Student: The target is a bacterial DUF4258 domain-containing protein, with this sequence: MRIIYTRHFCEQLEERKRNSPVPLTIELIEDTIKNPDLVMQDPKYSKREWRIKKVAGRCFKVIVEDMGKEIVAITLMFDRTLRRKGLCR

The starting minibinder is: MKVYDDDKVKIVLEKQESSNGEMVWLWVFLKSLNTIIDIMANKNLKDVDFYGDGFDLEEVKEIIKELLKNYPELDEEIREIFKKVLELK

This is the structural model for those sequences.
């Protein structure tokens, strides 16, 4: 599986690393994309998926576009709405 | 790329070319809350949406109203996108 990181993704990663509740390592990001605990369809963009890893009771979410031969990593966040719904226990 | 960065907020406007045309990212890092509102739009601003660390639409709108009030010097393009978010339903 080939993963492409956009410039926007890289800027978001660098900004979030400074105060992240967990270490935002490339290993965590790749594991989230390749071996997610949850996969959800983006409600607006049909080519986008939410790839979610449960980390320390939080929902680490990477938004991707799956292009078949490659996956494009668009952005990342800790999704508090999914956490409040209990999806990352 | 346009960047506003002070002790309370970082606001970045960036344009990213893709195979489907130019995409506009406007993201707002709220430093005291350690959260990001990640706004995206197409180049003609007809389709504007956001991802925001678990903020709902009304919360995002209130944050944007405060930004427009407290930062009247923000670039016109940034202000236009903020106003489009205020129009979302």
């Amino acid at each position: 599986m080939r993963i492409i990181y956009t410039r926007h993704f890289c800027e978001q990663l660098e900004e979030r690393k400074r105060n992240s509740p967990v270490p935002l390592t490339i290993e965590l990001i790749e594991d989230t994309i390749k071996n997610p605990d949850l996969v959800m369809q983006d409600p607006k963009y049909s080519k986008r998926e939410w790839r979610i890893k449960k980390v320390a009771g939080r929902c680490f979410k990477v938004i991707v576009e799956d292009m078949g031969k490659e996956i494009v990593a668009i952005t990342l966040m800790f999704d508090r709405t999914l956490r409040r719904k209990g999806l990352c226990r | 790329m346009k960047v506003y960065d002070d002790d309370k907020v970082k606001i970045v406007l960036e344009k990213q070319e893709s195979s489907n045309g130019e995409m506009v990212w406007l993201w707002v890092f709220l430093k005291s809350l350690n959260t990001i509102i990640d706004i995206m739009a197409n180049k003609n601003l007809k389709d504007v949406d956001f991802y925001g660390d678990g903020f709902d639409l009304e919360e995002v709108k209130e944050i944007i109203k405060e930004l427009l009030k407290n930062y009247p010097e923000l670039d016109e393009e940034i202000r236009e996108i903020f106003k489009k978010v205020l129009e979302l339903k």

How does it sit?

Tutor: It lays a sheet against the target. Binder Trp25, Trp27, Phe29 and Ile36 cover a helix carrying target His8, Gln12 and Glu15, while binder Tyr51 rests on the target's strands. Every structure and binding effect here is computed, with no experimental test behind it.

Student: What does Glu14Asp + Phe55Asp do? Binder Glu14 hydrogen-bonds to target His8 and lies near Glu11, while Phe55 has no consistent contact.

Tutor: The predicted effect is neutral, so the starting design remains the current lead. Asp14 pairs with target Arg7 and Asp55 with Arg80. The lost His8 contact may offset these salt bridges.

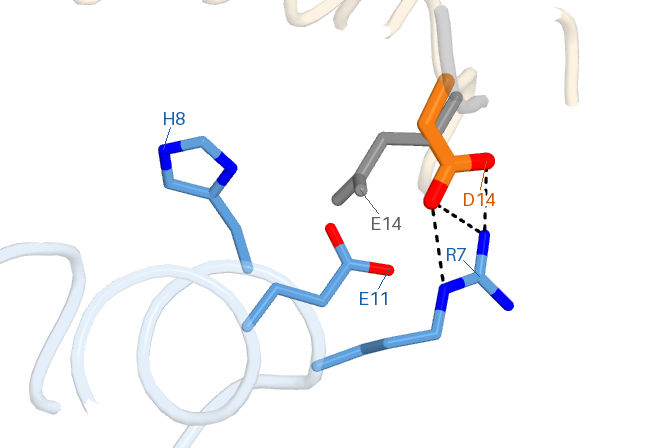
Glu14Asp near target Arg7, His8 and Glu11, with the old side chain gray, the new one orange and target residues blue. Throughout, dashed lines are the polar contacts of just the one model drawn; some don't hold up in repeat predictions, and the text doesn't count them.

Student: Binder Ile36 packs against target Gln12, Glu15 and Arg16. What about Ile36Met?

Tutor: It performs about equally in silico and isn't kept. Methionine still meets Gln12 and Arg16, so another sizeable nonpolar side chain apparently serves.

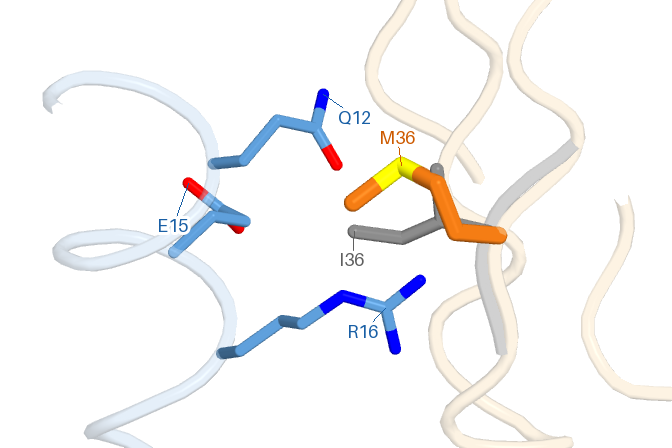
Ile36Met with target Gln12, Glu15 and Arg16.

Student: And Asn34Ser? Binder Asn34 touches target Asn19 and hydrogen-bonds to its backbone.

Tutor: This mutant underperforms badly in silico, with no reliable placement on the target. Serine may be too short to make that bond.

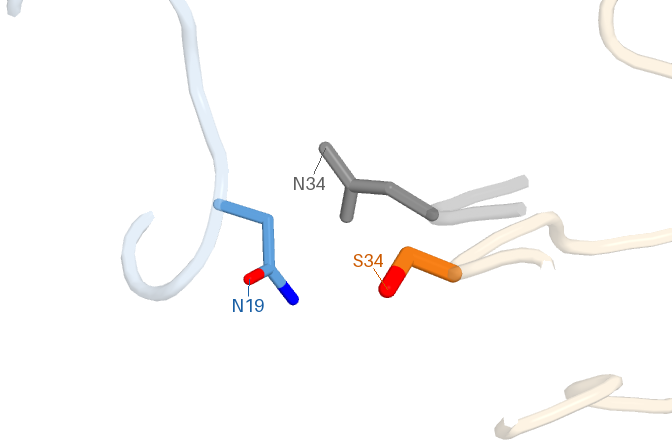
Asn34Ser beside target Asn19.

Student: Met1Tyr + Gln16Thr changes binder Met1, which grazes target Glu11, and Gln16, which rests on target Thr6. How does it fare?

Tutor: The predicted effect is negative. The binding geometry becomes uncertain, and neither mutation can be singled out.

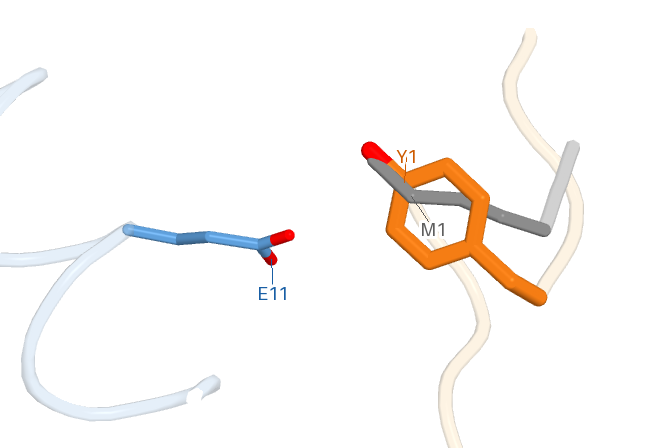
Met1Tyr beside target Glu11.

Student: What about Lys15Arg + Ile36Thr? Binder Lys15 bonds through its backbone to target Arg7, and Ile36 covers target Gln12, Glu15 and Arg16.

Tutor: It underperforms by a wide margin in silico, leaving no trustworthy complex. Small, polar threonine might cover that patch poorly, though Arg15 could also be responsible.

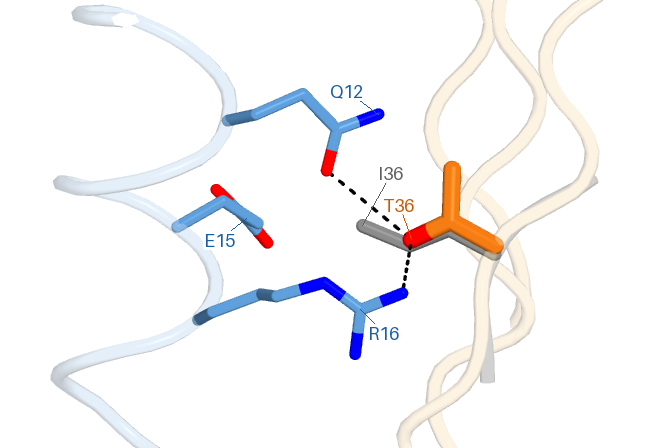
Ile36Thr with target Gln12, Glu15 and Arg16.

Student: Binder Phe29 lies against target Glu15. What happens with Phe29Tyr?

Tutor: The predicted effect is strongly positive, and this becomes the current lead. Tyr29 keeps the packing and hydrogen-bonds to target Asn19, while binder Asp53 gains a backbone-to-backbone bond with target Arg80. The hydroxyl probably helps by reaching a polar partner without giving up the ring.

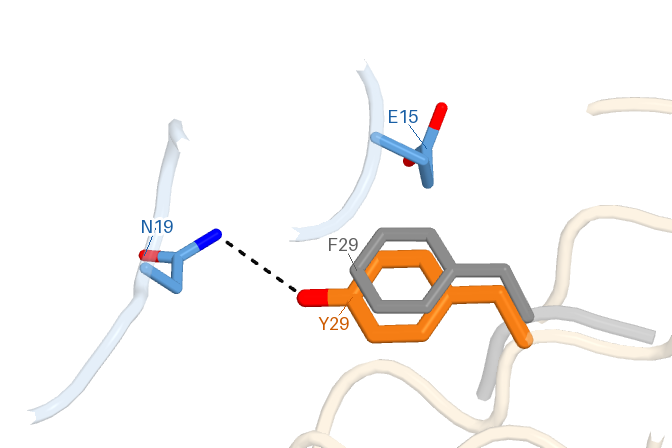
Phe29Tyr with target Glu15 and Asn19.

Student: And Asn34Glu + Tyr51Val? Binder Asn34 bonds to target Asn19's backbone. Tyr51 hydrogen-bonds to target Asp42 and Arg48 and packs against Ile63, Thr75 and Met77.

Tutor: In silico it greatly underperforms the current lead, and no dependable arrangement emerges. Valine lacks tyrosine's reach and hydroxyl, while glutamate lacks asparagine's side-chain hydrogen-bond donor. Either could matter.

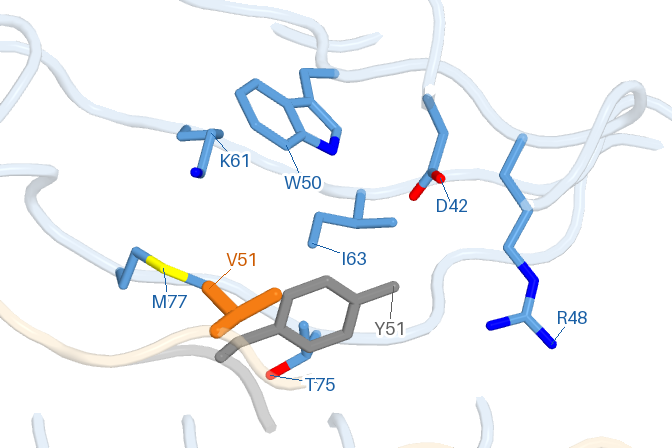
Tyr51Val among target Asp42, Arg48, Trp50, Lys61, Ile63, Thr75 and Met77.

Student: What does Tyr51Trp do alone, in that same site between the target's charged pair and nonpolar patch?

Tutor: The predicted effect is sharply negative, and the binder's placement is unresolved. Aromaticity seems insufficient: tryptophan is bulkier and cannot reproduce the hydroxyl's bonds.

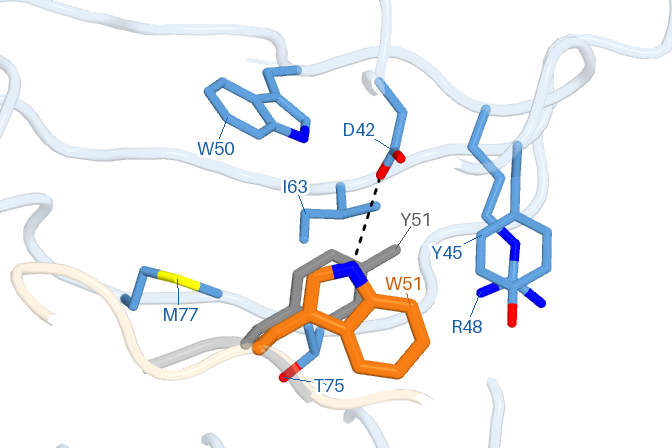
Tyr51Trp among target Asp42, Tyr45, Arg48, Trp50, Ile63, Thr75 and Met77.

Student: Binder Leu33 brushes target Arg80, and Asp49 lies against target Lys44 and Tyr45. How about Leu33Pro + Asp49Glu?

Tutor: The pair underperforms severely in silico, with no credible docked structure. Proline could distort the loop, or the longer acid could fit poorly, but the effects can't be separated.

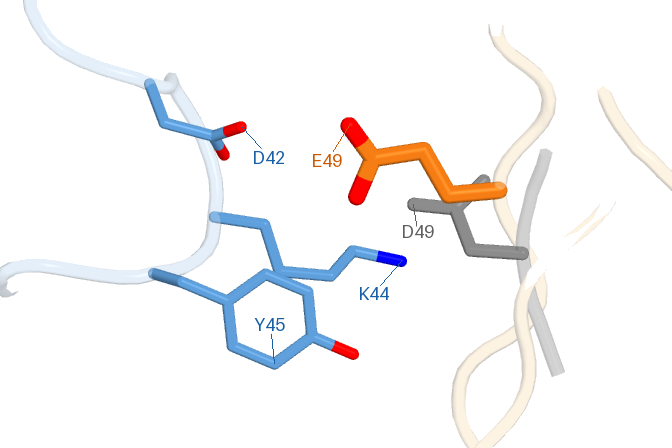
Asp49Glu near target Asp42, Lys44 and Tyr45.

Student: And Asp53His? Binder Asp53 has a salt bridge to target Arg16, plus that backbone bond to Arg80.

Tutor: There is a large negative predicted effect, and the complex is poorly defined. Histidine removes the negative charge, which likely suits this arginine-rich area.

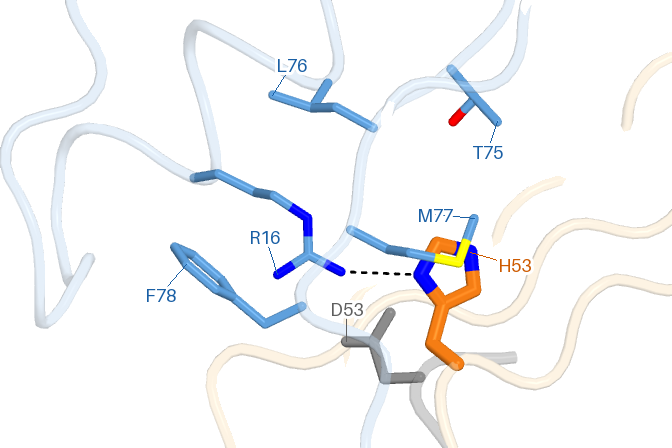
Asp53His near target Arg16, Thr75, Leu76, Met77 and Phe78.

Student: What about Lys10Phe + Tyr51Ile? Binder Lys10 pairs with target Glu15 near Arg18, and Tyr51 bonds to target Asp42 and Arg48.

Tutor: This mutant heavily underperforms in silico and finds no convincing position. Neither new side chain can make its predecessor's polar contacts, so either may contribute.

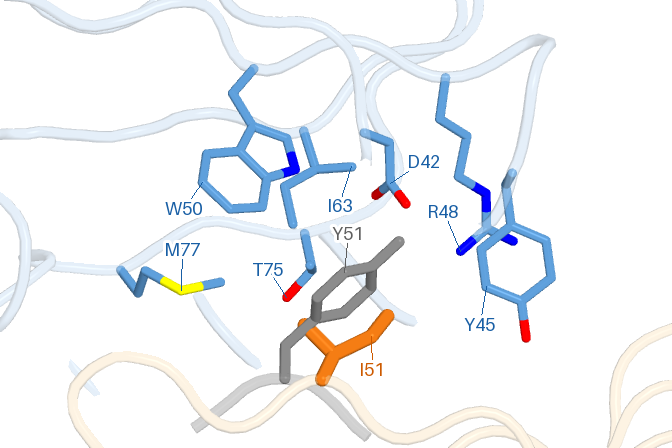
Tyr51Ile, overlaid on the earlier design's pose, among target Asp42, Tyr45, Arg48, Trp50, Ile63, Thr75 and Met77.

Student: Binder Trp25 packs against target His8 and Ile74. What does Trp25His do?

Tutor: Its predicted effect is strongly negative, with no reliable binding mode. The smaller, more polar ring probably cannot cover both residues.

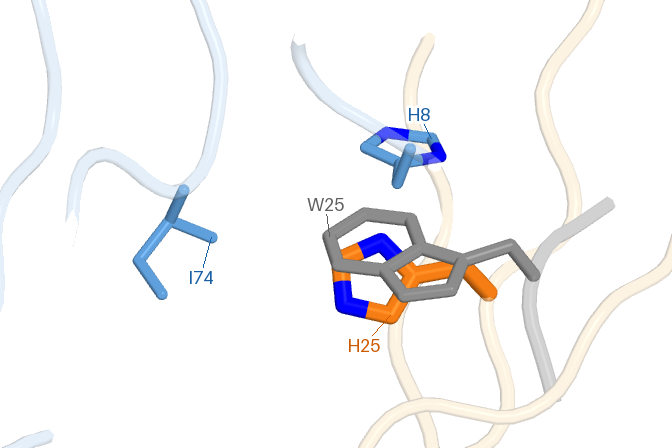
Trp25His with target His8 and Ile74.

Student: And Gln16Glu? In the current lead, binder Gln16 hydrogen-bonds to the backbone of target His8.

Tutor: It outperforms in silico and becomes the current lead. Glu16 bonds to the backbones of both Arg7 and His8, although binder Asp53 loses its backbone bond to target Arg80. Arg7 and His8 begin a helix, where exposed backbone NH groups plausibly favor a carboxylate.

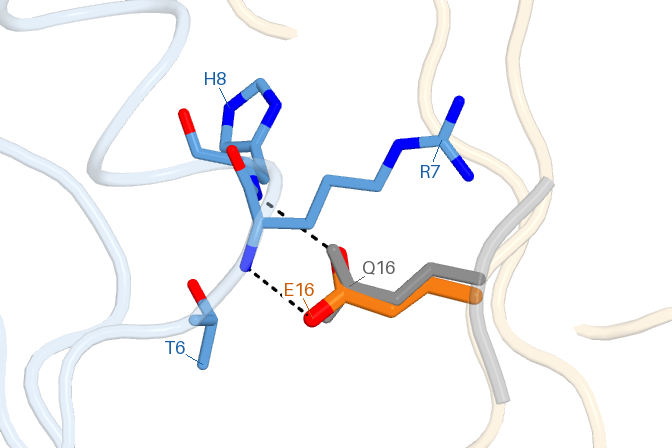
Gln16Glu with target Thr6, Arg7 and His8.

Student: Binder Asp38 hydrogen-bonds to target His8 and Thr75. How does Asp38Ser fare?

Tutor: The predicted effect is negative and large. Ser38 only skims target His8 and Gln12, and binder Tyr51 loses its packing on Thr75. Serine seems too short to link the target's helix and strand, and packing gained elsewhere doesn't compensate.

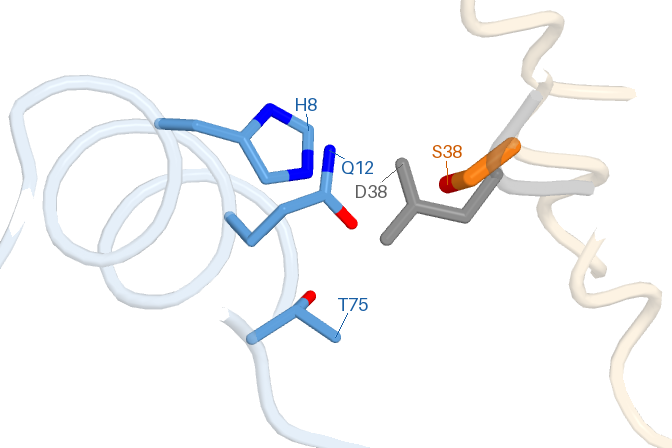
Asp38Ser with target His8, Gln12 and Thr75.

Student: What about Val48Leu + Gly54Asn? Binder Val48 and Gly54 bond through their backbones to target Lys44 and Arg84, respectively.

Tutor: In silico the mutant underperforms substantially. Both bonds disappear, as does packing of binder Trp27 on target Gln12 and binder Tyr51 on target Met77. Either larger side chain might shift the backbone.

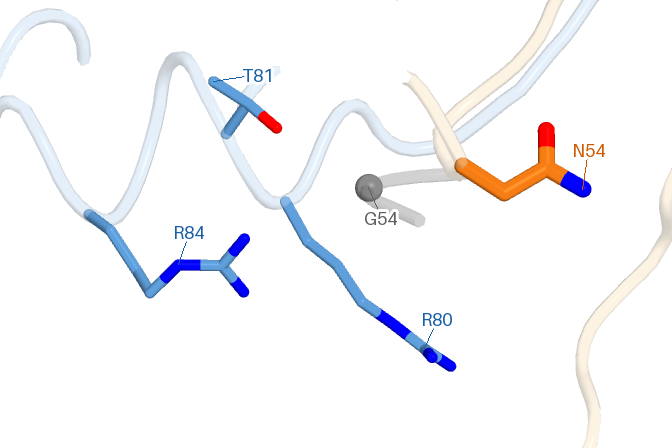
Gly54Asn near target Arg80, Thr81 and Arg84.

Student: What does Trp25Gln do to the binder's contact with target His8 and Ile74?

Tutor: A strongly negative effect is predicted, and the pose is uncertain. Together with the histidine mutant, this suggests the site needs tryptophan's broad nonpolar surface.

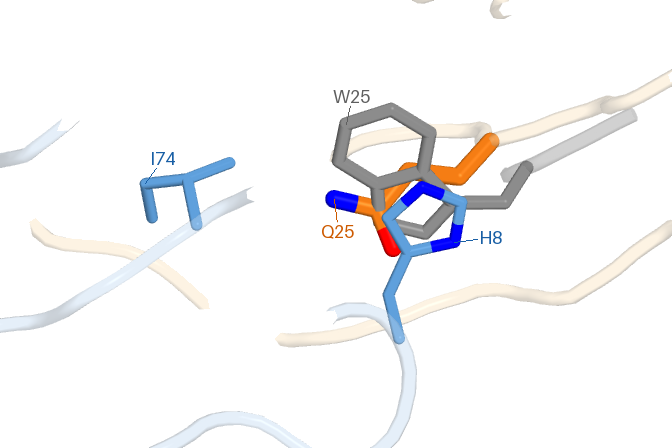
Trp25Gln with target His8 and Ile74.

Student: And Glu14Asp + Ser19Pro? Binder Glu14 now pairs with target Arg7 near Glu11, while Ser19 has no lasting contact.

Tutor: This outperforms the current lead in silico and replaces it. Asp14 keeps the salt bridge, Pro19 packs against target Ile4, binder Asn20 engages target Glu65, and binder Glu16 meets target Thr6. Proline may steady the loop, but neither mutation appears alone, so the credit stays with the pair.

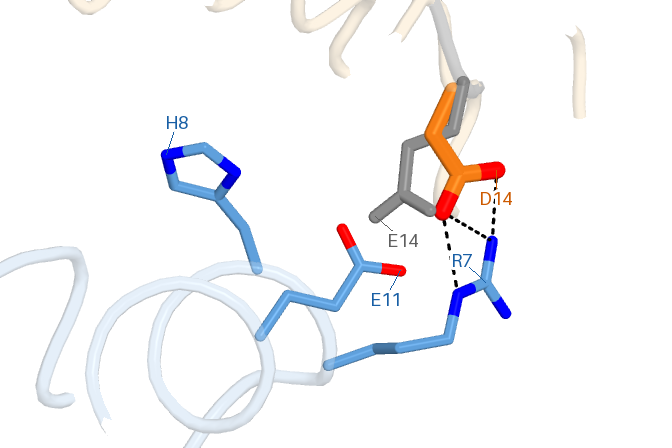
Glu14Asp with target Arg7, His8 and Glu11.

Student: What about Tyr51Met? Binder Tyr51 still bonds to target Asp42 and Arg48 and covers Ile63, Thr75 and Met77.

Tutor: It underperforms markedly in silico. Met51 retains packing on Ile63 and Met77 but loses Thr75 and the hydrogen bonds, suggesting that nonpolar contact alone is inadequate.

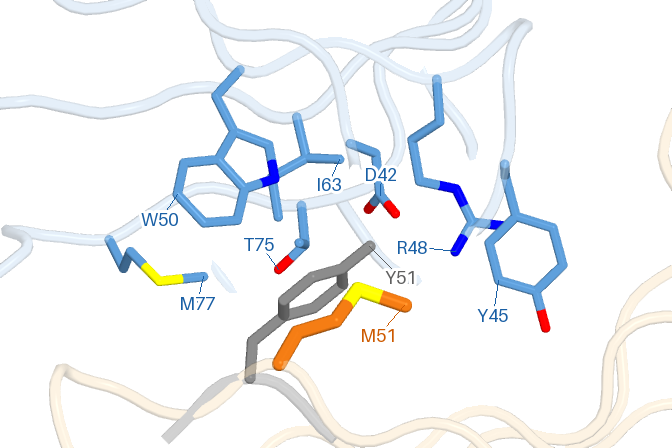
Tyr51Met among target Asp42, Tyr45, Arg48, Trp50, Ile63, Thr75 and Met77.

Student: Binder Asn20 packs against target Glu65 and hydrogen-bonds to it. And Asn20Ser?

Tutor: The predicted effect is negligible, so the current lead stays. Serine loses the packing but preserves the hydrogen bond, which may be enough, and binder Asp49 gains a salt bridge to target Lys44.

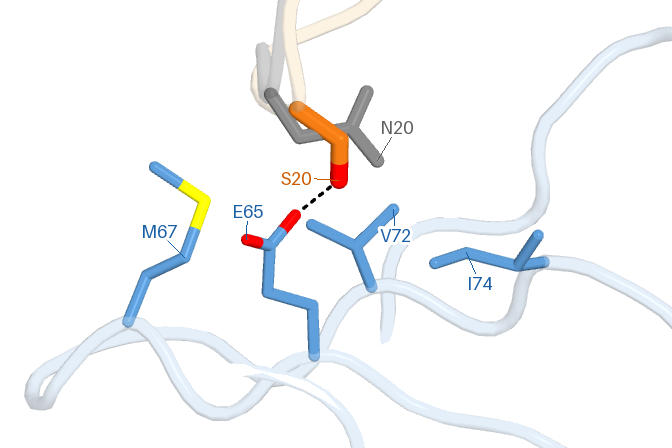
Asn20Ser near target Glu65, Met67, Val72 and Ile74.

Student: Which design comes out best overall?

Tutor: The one carrying Glu14Asp + Gln16Glu + Ser19Pro + Phe29Tyr, which far outperforms the start in silico and has a confidently modeled interface. Its sequence is: MKVYDDDKVKIVLDKEESPNGEMVWLWVYLKSLNTIIDIMANKNLKDVDFYGDGFDLEEVKEIIKELLKNYPELDEEIREIFKKVLELK

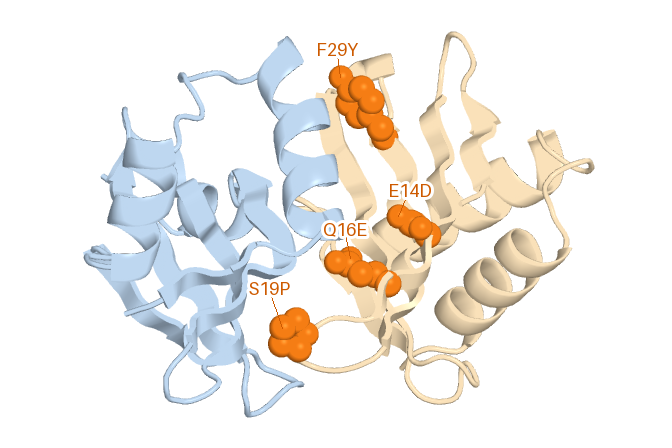
The final complex, with the target pale blue, the binder pale orange and side chains that differ from the start as orange spheres.

Student: So what does this target want from a binder?

Tutor: The predictions favor aromatic packing joined to well-placed hydrogen bonds. On the binder, that means Trp25 over target His8 and Ile74, Tyr29 reaching target Asn19, and Tyr51 bonding to target Asp42 and Arg48 while covering the nonpolar patch.

They also favor binder Glu16 at the start of the target's helix, Asp38 linking target His8 and Thr75, Asp53 facing target Arg16, and Asn34 against target Asn19's backbone. Binder Asp14 and Pro19 are favored together. Binder position 36 accepts isoleucine or methionine, and position 20 asparagine or serine.

The changes to avoid, by these predictions, are shrinking binder Trp25, Asn34 or Asp38, removing Asp53's charge, and replacing Tyr51, even with another aromatic residue.